The target, the FimD/PapC C-terminal domain-containing protein from Escherichia coli: MLNITAANGKSIPFAAEVYQGEVMIGSMGQGGQAFVRGINDSGELIVRWYENNQTIDCKLHYQFPAQPQTLGSTNTLLLNNLTCQVANH

The starting design, a 72-residue minibinder: SKELEKIITKIAKELIEQNKKKVFKGGRTPEAVYNMAVYVLKEVAKRLGIDPEKDGYLANEILFIVRDLLNN

A model of the two together, with the target as the first chain:
């Protein structure tokens, strides 16, 4: 599970769409929680939602570490705080 | 589970069919599809007795099913 916030401080709405390329891989939950399936180790994501008949895209880049994480720490491996940049317009 | 997915699918199909003409009256825009998906999620969750804000994993599973149905 990822935590994603918008750099401009806007709240990302519940059920906002999470895209990896052209493929929607998940959705935003409450409190910046992102629920995704099949995310790559690195790349770009777009968090997308709609306001006043406008599509809002919030882009982020990420790179998860090549993981040497030990036993008992898998819960903390999935707690990544990411910030996306909202495109004005 | 597979049985839960079947139940979700049945409810979601029903809700989509009942509401699609009203919701898509102004066209099948991405915002209209998003609004339909959120509506169906909330109604399915209500019928199953779950809180989609507390069970984000299950809420996301429902959204995957609903969005797949809307793309067909």
């Amino acid at each position: 599970m990822l935590n994603i916030t918008a750099a401009n401080g806007k709240s990302i709405p519940f059920a906002a769409e999470v895209y990896q390329g052209e493929v929607m891989i998940g959705s935003m939950g409450q409190g910046g929680q992102a629920f995704v399936r099949g995310i790559n180790d690195s790349g770009e994501l777009i968090v997308r939602w709609y306001e006043n008949n406008q599509t809002i895209d919030c882009k982020l880049h990420y790179q998860f570490p090549a993981q040497p994480q030990t036993l008992g720490s898998t819960n903390t491996l999935l707690l990544n705080n990411l910030t996306c940049q909202v495109a004005n317009h | 589970s597979k049985e839960l997915e079947k139940i979700i699918t049945k409810i979601a199909k029903e809700l989509i069919e009942q509401n699609k003409k009203k919701v898509f009256k102004g066209g099948r825009t991405p915002e209209a599809v998003y609004n339909m998906a959120v509506y169906v999620l909330k109604e399915v969750a209500k019928r199953l007795g779950i809180d989609p804000e507390k069970d984000g994993y299950l809420a996301n599973e429902i959204l995957f099913i609903v969005r797949d149905l809307l793309n067909n």

The site lay across the target's strands and adjoining loops. The binder's second helix met target Phe14, Ala15, Glu17 and Tyr50, while its third covered Met24 to Ser27, Phe35 and Arg37. All structures and outcomes here were computed, and none was tested experimentally. Below, changed residues are the binder's, and the partners they touch are the target's.

The first mutant combined P30Y and E61Q. Pro30 had rested on Tyr50, and Glu61 had formed a salt bridge with target Arg37. It was predicted to bind worse. Tyr30 hydrogen-bonded to Glu17, Gln61 found no lasting partner, and the binder shifted, breaking its bonds to the backbone of target Phe14 and Ala15. The larger ring may have displaced the helix.

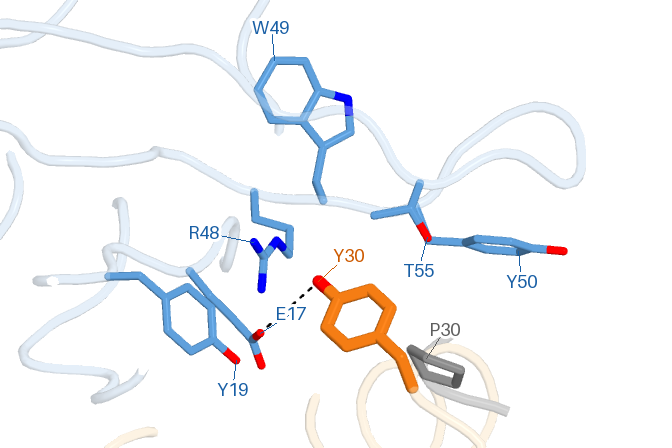
P30Y near target Glu17, Arg48 and Tyr50, with the old side chain gray, the new one orange and target residues blue. These views use one predicted model apiece and draw its polar contacts as dashes; the discussion ignores those that don't recur across predictions.

Next came E31Q, P52S and N60E. Glu31 had touched Tyr50 and bonded to the Asn53 backbone, Pro52 had grazed Phe14, and Asn60 had bonded to Ser27 beside Phe35. Predicted binding was better, and this became the parent sequence. Glu60 kept the Ser27 bonds and added contact with Gly26, while binder Tyr57 joined the interface, although binder Glu61 lost its salt bridge. No single change could be credited.

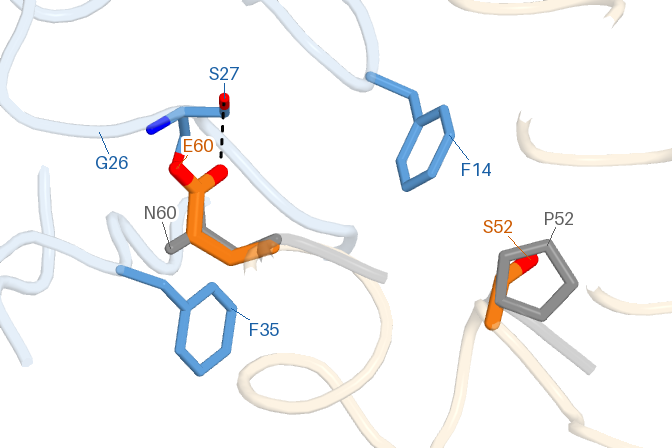
N60E and P52S with target Phe14, Gly26, Ser27 and Phe35.

Q31K, V38I and R67K altered a Tyr50 contact, a light touch on Ala15, and an arginine bonded to Ser27 and the Ala15 backbone. The mutant was predicted to bind far worse, with no reliable placement on the target. Lysine may have been unable to reproduce arginine's spread of hydrogen bonds.

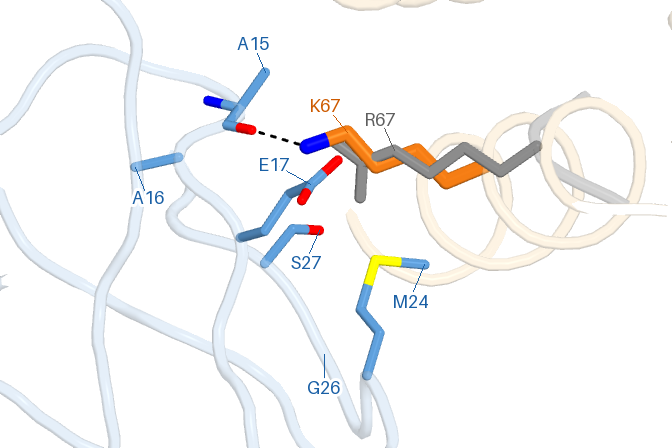
R67K with target Ala15, Met24 and Ser27.

In the mutant with E53D, E60K and L63I, the original residues had met Gln30, Ser27 and Ala15, respectively. It too was predicted to bind far worse, and its position was uncertain. A positive charge at position 60, near target Arg37, was a plausible cause.

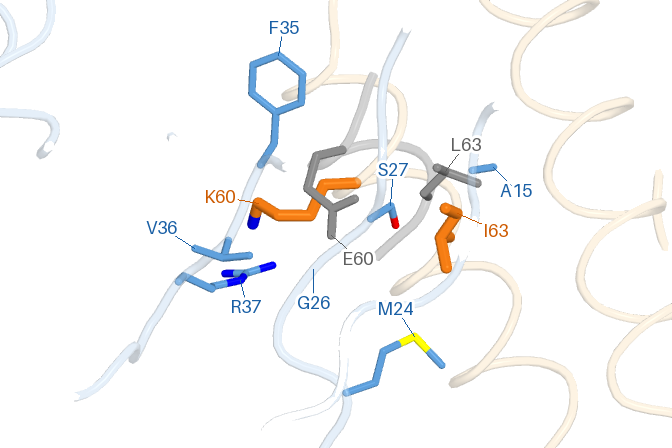
E60K and L63I, overlaid on the parent's pose, with target Ala15, Ser27, Phe35 and Arg37.

E60Q removed the charge beside Ser27 and Phe35, while F64Y added a hydroxyl to the ring lying against target Arg37. The pair was predicted to bind worse. Gln60 held Ser27 but left Phe35, and Tyr64 had no stable partner. Binder Glu61 regained its salt bridge, apparently too little to offset the lost packing.

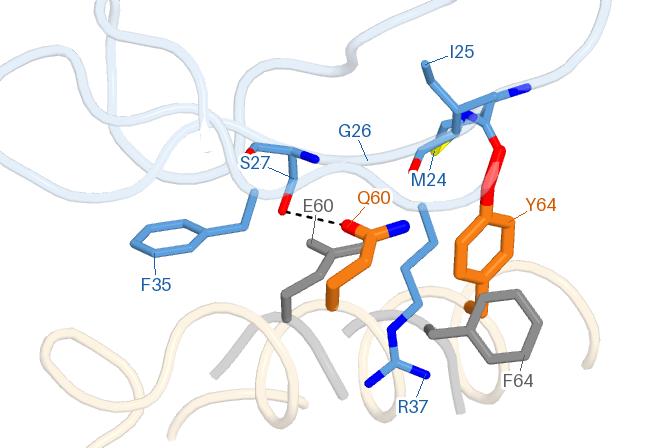
E60Q and F64Y with target Ser27, Phe35 and Arg37.

Q31R and Y57R replaced a glutamine touching Tyr50 and a tyrosine that lay against Phe35 and Thr76 and bonded to the Met1 backbone. Far worse binding was predicted, without a dependable pose. Arginine probably suited the hydrophobic surface at Phe35 poorly.

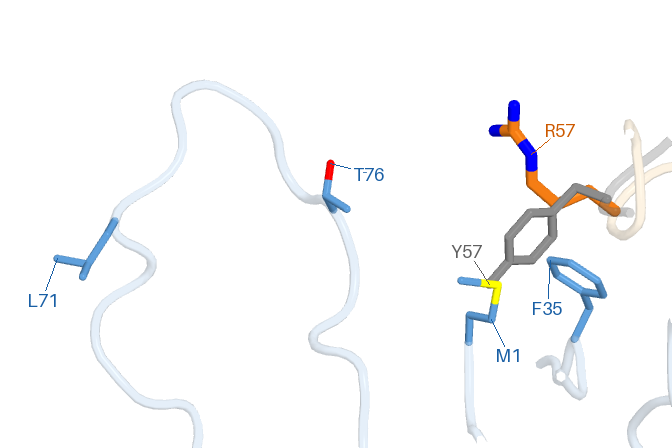
Y57R with target Met1, Phe35, Leu71 and Thr76.

Another mutant carried E53N, Y57I and F64K, at residues that had met Gln30, Phe35 and target Arg37, respectively. It was predicted to bind far worse and could not be placed convincingly. Two aromatic rings had gone, and Lys64 may have repelled the arginine.

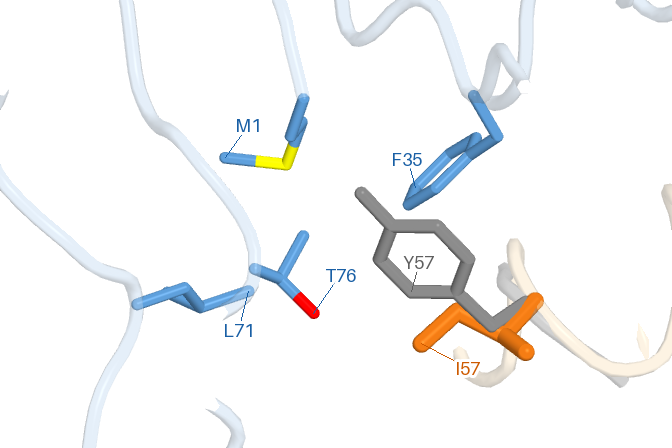
Y57I, overlaid on the parent's pose, with target Phe35, Leu71 and Thr76.

Y57D and R67M exchanged the ring on Phe35 and the arginine bonded to Ala15 and Ser27. Again the prediction was far worse binding, with no settled pose. Aspartate offers little hydrophobic surface and methionine cannot donate those hydrogen bonds, so either could have been responsible.

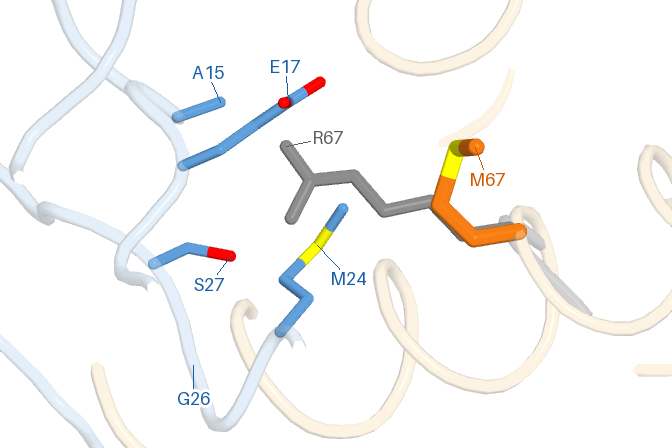
R67M, overlaid on the parent's pose, with target Ala15, Met24 and Ser27.

T29V changed a loop residue that only brushed Asn53, and Y57K changed the tyrosine on Phe35 and Thr76. This mutant was predicted to bind far worse, its placement unresolved. Since Thr29 had made so little contact, losing the ring seemed the likelier cause.

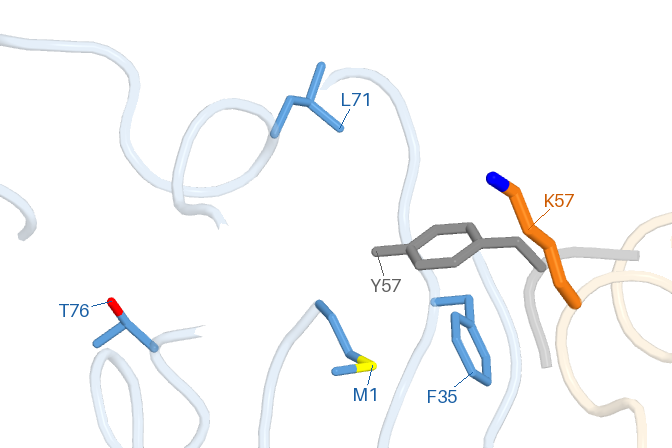
Y57K with target Met1, Phe35 and Thr76.

K42V, G56K and E60S followed. Lys42 had lain against Phe14, Gly56 had skimmed Phe35, and Glu60 had spanned Gly26, Ser27 and Phe35. Predicted binding was far worse, and no trustworthy pose emerged. Serine may have been too short, or lysine too bulky beside Phe35.

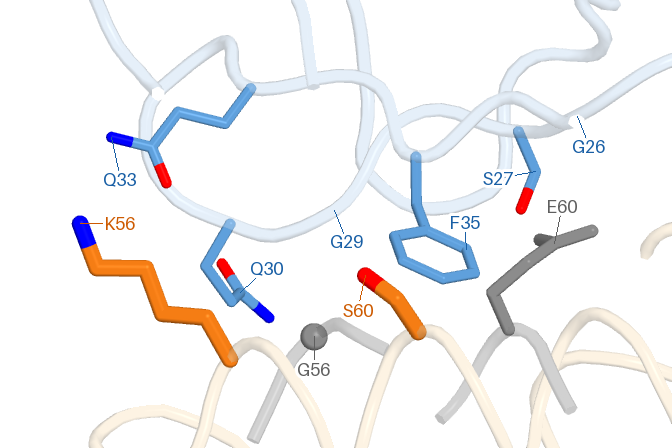
E60S and G56K with target Gly26, Ser27 and Phe35.

T29Y, L41F and Y57L involved the residues near Asn53, Phe14 and Phe35, respectively. The mutant was predicted to bind worse. Tyr29 made no lasting contact, Phe41 stayed on Phe14, and Leu57 kept Phe35 but lost Met1 and Thr76. Leucine seemed to replace only part of the tyrosine's role.

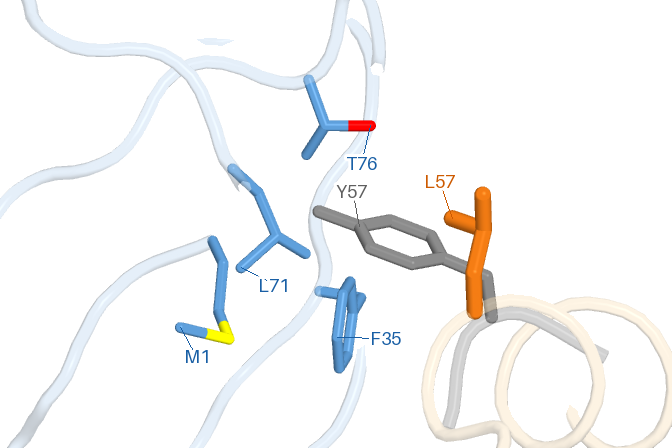
Y57L with target Met1, Phe35 and Thr76.

G56P and L63I altered the glycine skimming Phe35 and the leucine on Ala15. Together they were predicted to bind better, and became part of the parent sequence. Both new residues pressed on Phe35, Pro56 also reached Leu71, and binder Tyr57 moved to bond with the Leu71 backbone. Fuller burial of Phe35 probably helped, and proline suits the start of a helix. L63I was therefore unlikely to have caused the earlier loss with E60K by itself.

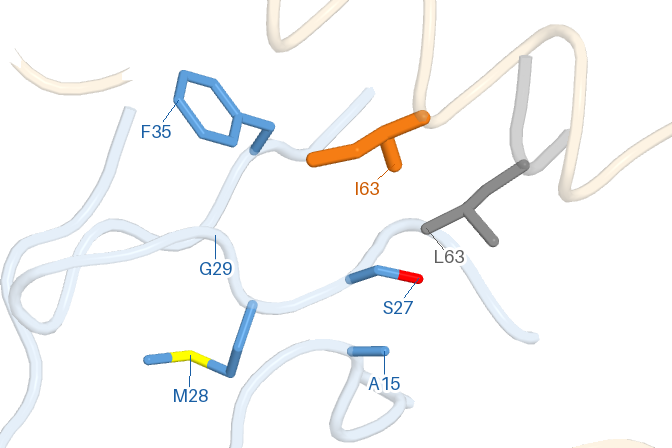
L63I with target Ala15, Ser27 and Phe35.

A37R and V38K came next. Ala37 had lacked a regular partner, and Val38 had grazed Phe14 and Ala15. The mutant was predicted to bind about as well as the parent sequence and was not kept. Binder Arg37 formed a salt bridge with Glu17 and bonded to Ala15 and Ser27, while Lys38 touched Ala15. Binder Gln31 and Tyr34, however, lost their hydrogen bonds to the target backbone, perhaps cancelling the gain.

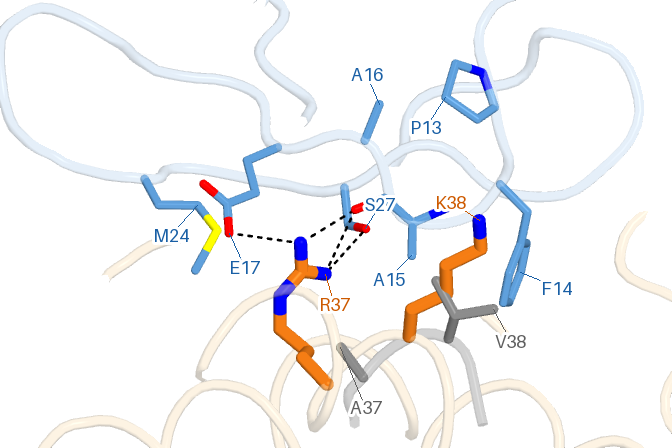
A37R and V38K with target Phe14, Ala15, Glu17 and Ser27.

A37R was then paired with A45F, at another alanine without a regular partner. This mutant was predicted to bind better and became the parent sequence. Binder Arg37 again paired with Glu17, Phe45 settled against Phe14, and binder Ser52 gained hydrogen bonds to Gln30. Complementary charge and aromatic packing both plausibly contributed, but neither change was tested alone.

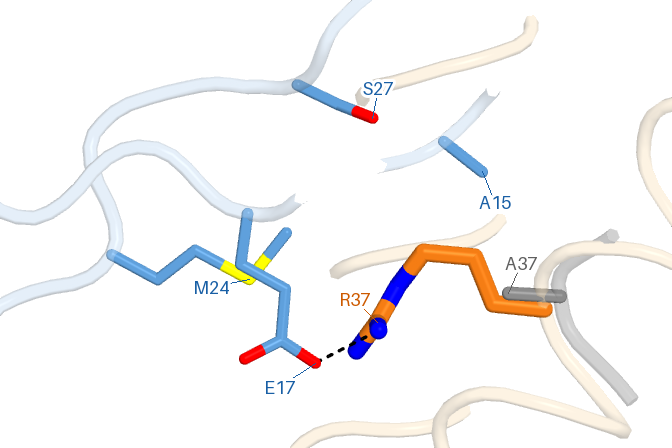
A37R with target Ala15, Glu17 and Met24.

Y34K, E53D and E61K were combined. Tyr34 had bonded to the Phe14 backbone and touched Ala15, Trp49 and Tyr50, Glu53 had hovered near Gln30, and Glu61 had paired with target Arg37. Worse binding was predicted. Lys34 gained a salt bridge with Glu17 but sat near the like charge of Arg48, Asp53 bonded to Gln33, and Lys61 lost contact. The new bonds apparently could not repay the missing ring and original salt bridge.

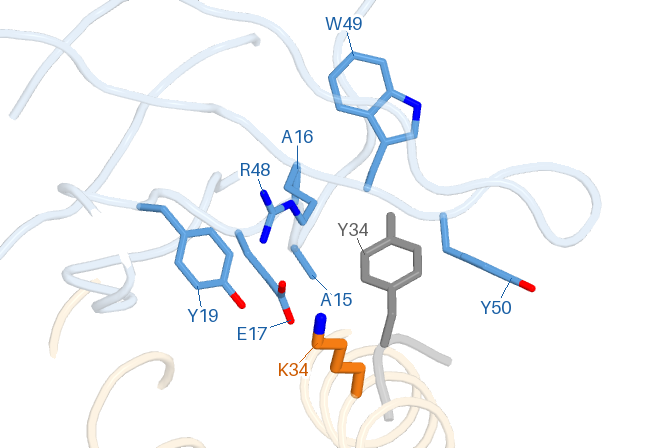
Y34K with target Ala15, Glu17, Arg48, Trp49 and Tyr50.

P30F and F64M replaced the proline on Tyr50 and the ring spanning Ile25, Gly26 and Phe35 to Arg37. The mutant was predicted to bind far worse. Phe30 made broader contact, but binder Tyr34 lost its bond to Phe14, as it had with P30Y, suggesting that bulk here disturbs the helix. Met64 retained only target Val36 and Arg37.

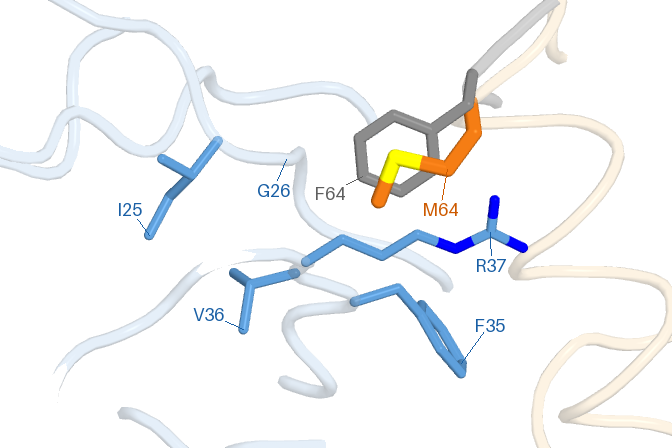
F64M with target Ile25, Gly26, Phe35, Val36 and Arg37.

K42M and E53I changed residues lying against Phe14 and near Gln30. Predicted binding was essentially unchanged, so the parent sequence stayed. Met42 still met Phe14, and Ile53 remained peripheral. The lysine had probably been contributing through its hydrocarbon stem, which methionine could mimic.

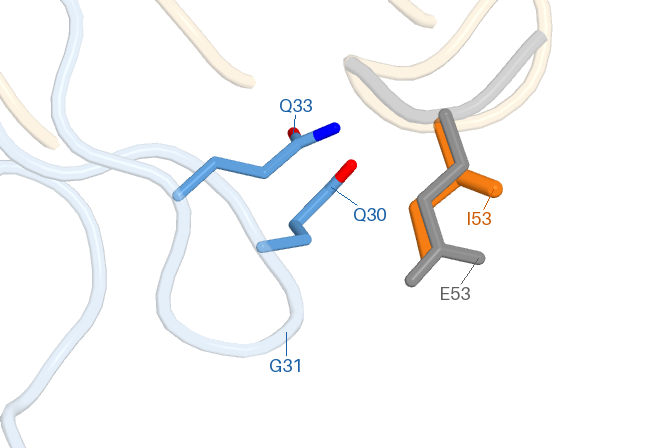
E53I with target Gln30, Gly31 and Gln33.

Q31F, L41M and F64H altered the glutamine bonded to the Asn53 backbone, a leucine on Phe14, and the ring spanning target Ile25 to Arg37. They were predicted to bind far worse. Phe31 touched Tyr50 and Asn53 but could not hydrogen-bond, Met41 kept Phe14, and His64 lost Ile25, Gly26 and Phe35. The smaller, more polar ring probably covered that patch poorly.

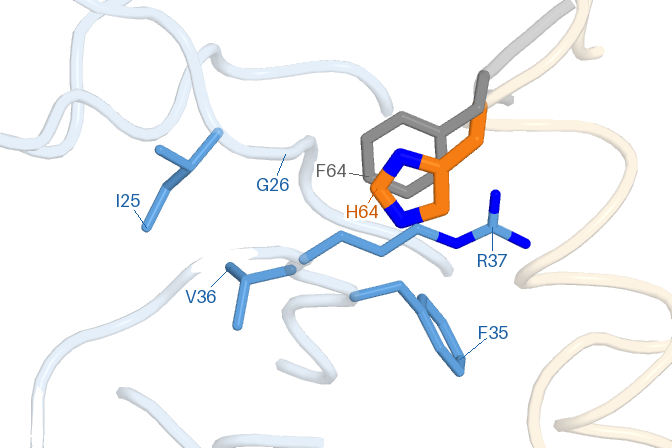
F64H with target Ile25, Gly26, Phe35 and Arg37.

The best design carried E31Q, A37R, A45F, P52S, G56P, N60E and L63I. It was predicted to bind far better than the start, with a confidently modelled interface.

Its sequence: SKELEKIITKIAKELIEQNKKKVFKGGRTPQAVYNMRVYVLKEVFKRLGIDSEKDPYLAEEIIFIVRDLLNN

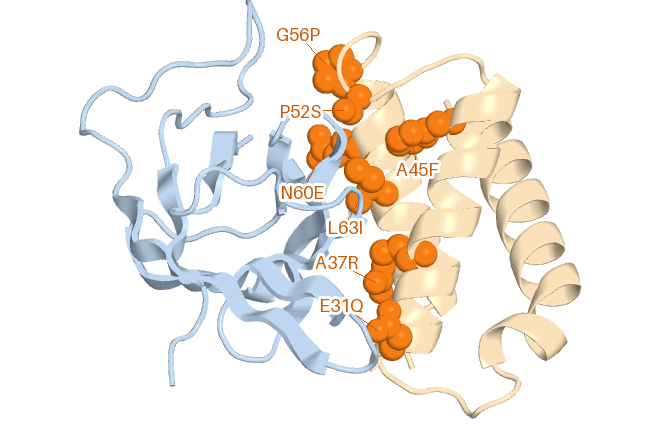
The final complex, with the target pale blue, the binder pale orange and changed side chains as orange spheres.

Overall, the predictions favored covering two aromatic residues of the target: Phe14 with binder Leu41, Phe45 and a long side chain at 42, and Phe35 with binder Pro56, Ile63 and Phe64. Around these, they favored binder Arg37 opposite target Glu17, and binder Glu60 and Glu61 opposite target Arg37. Binder Gln31, Tyr34, Ser52 and Arg67 supplied hydrogen bonds, largely to the target's backbone, and binder Tyr57 lay against target Leu71. The predictions disfavored large rings at binder position 30, positive charge facing target Arg37, and replacing binder Tyr34, Tyr57, Glu60, Phe64 or Arg67. Because every mutant combined changes, these preferences remain inferences.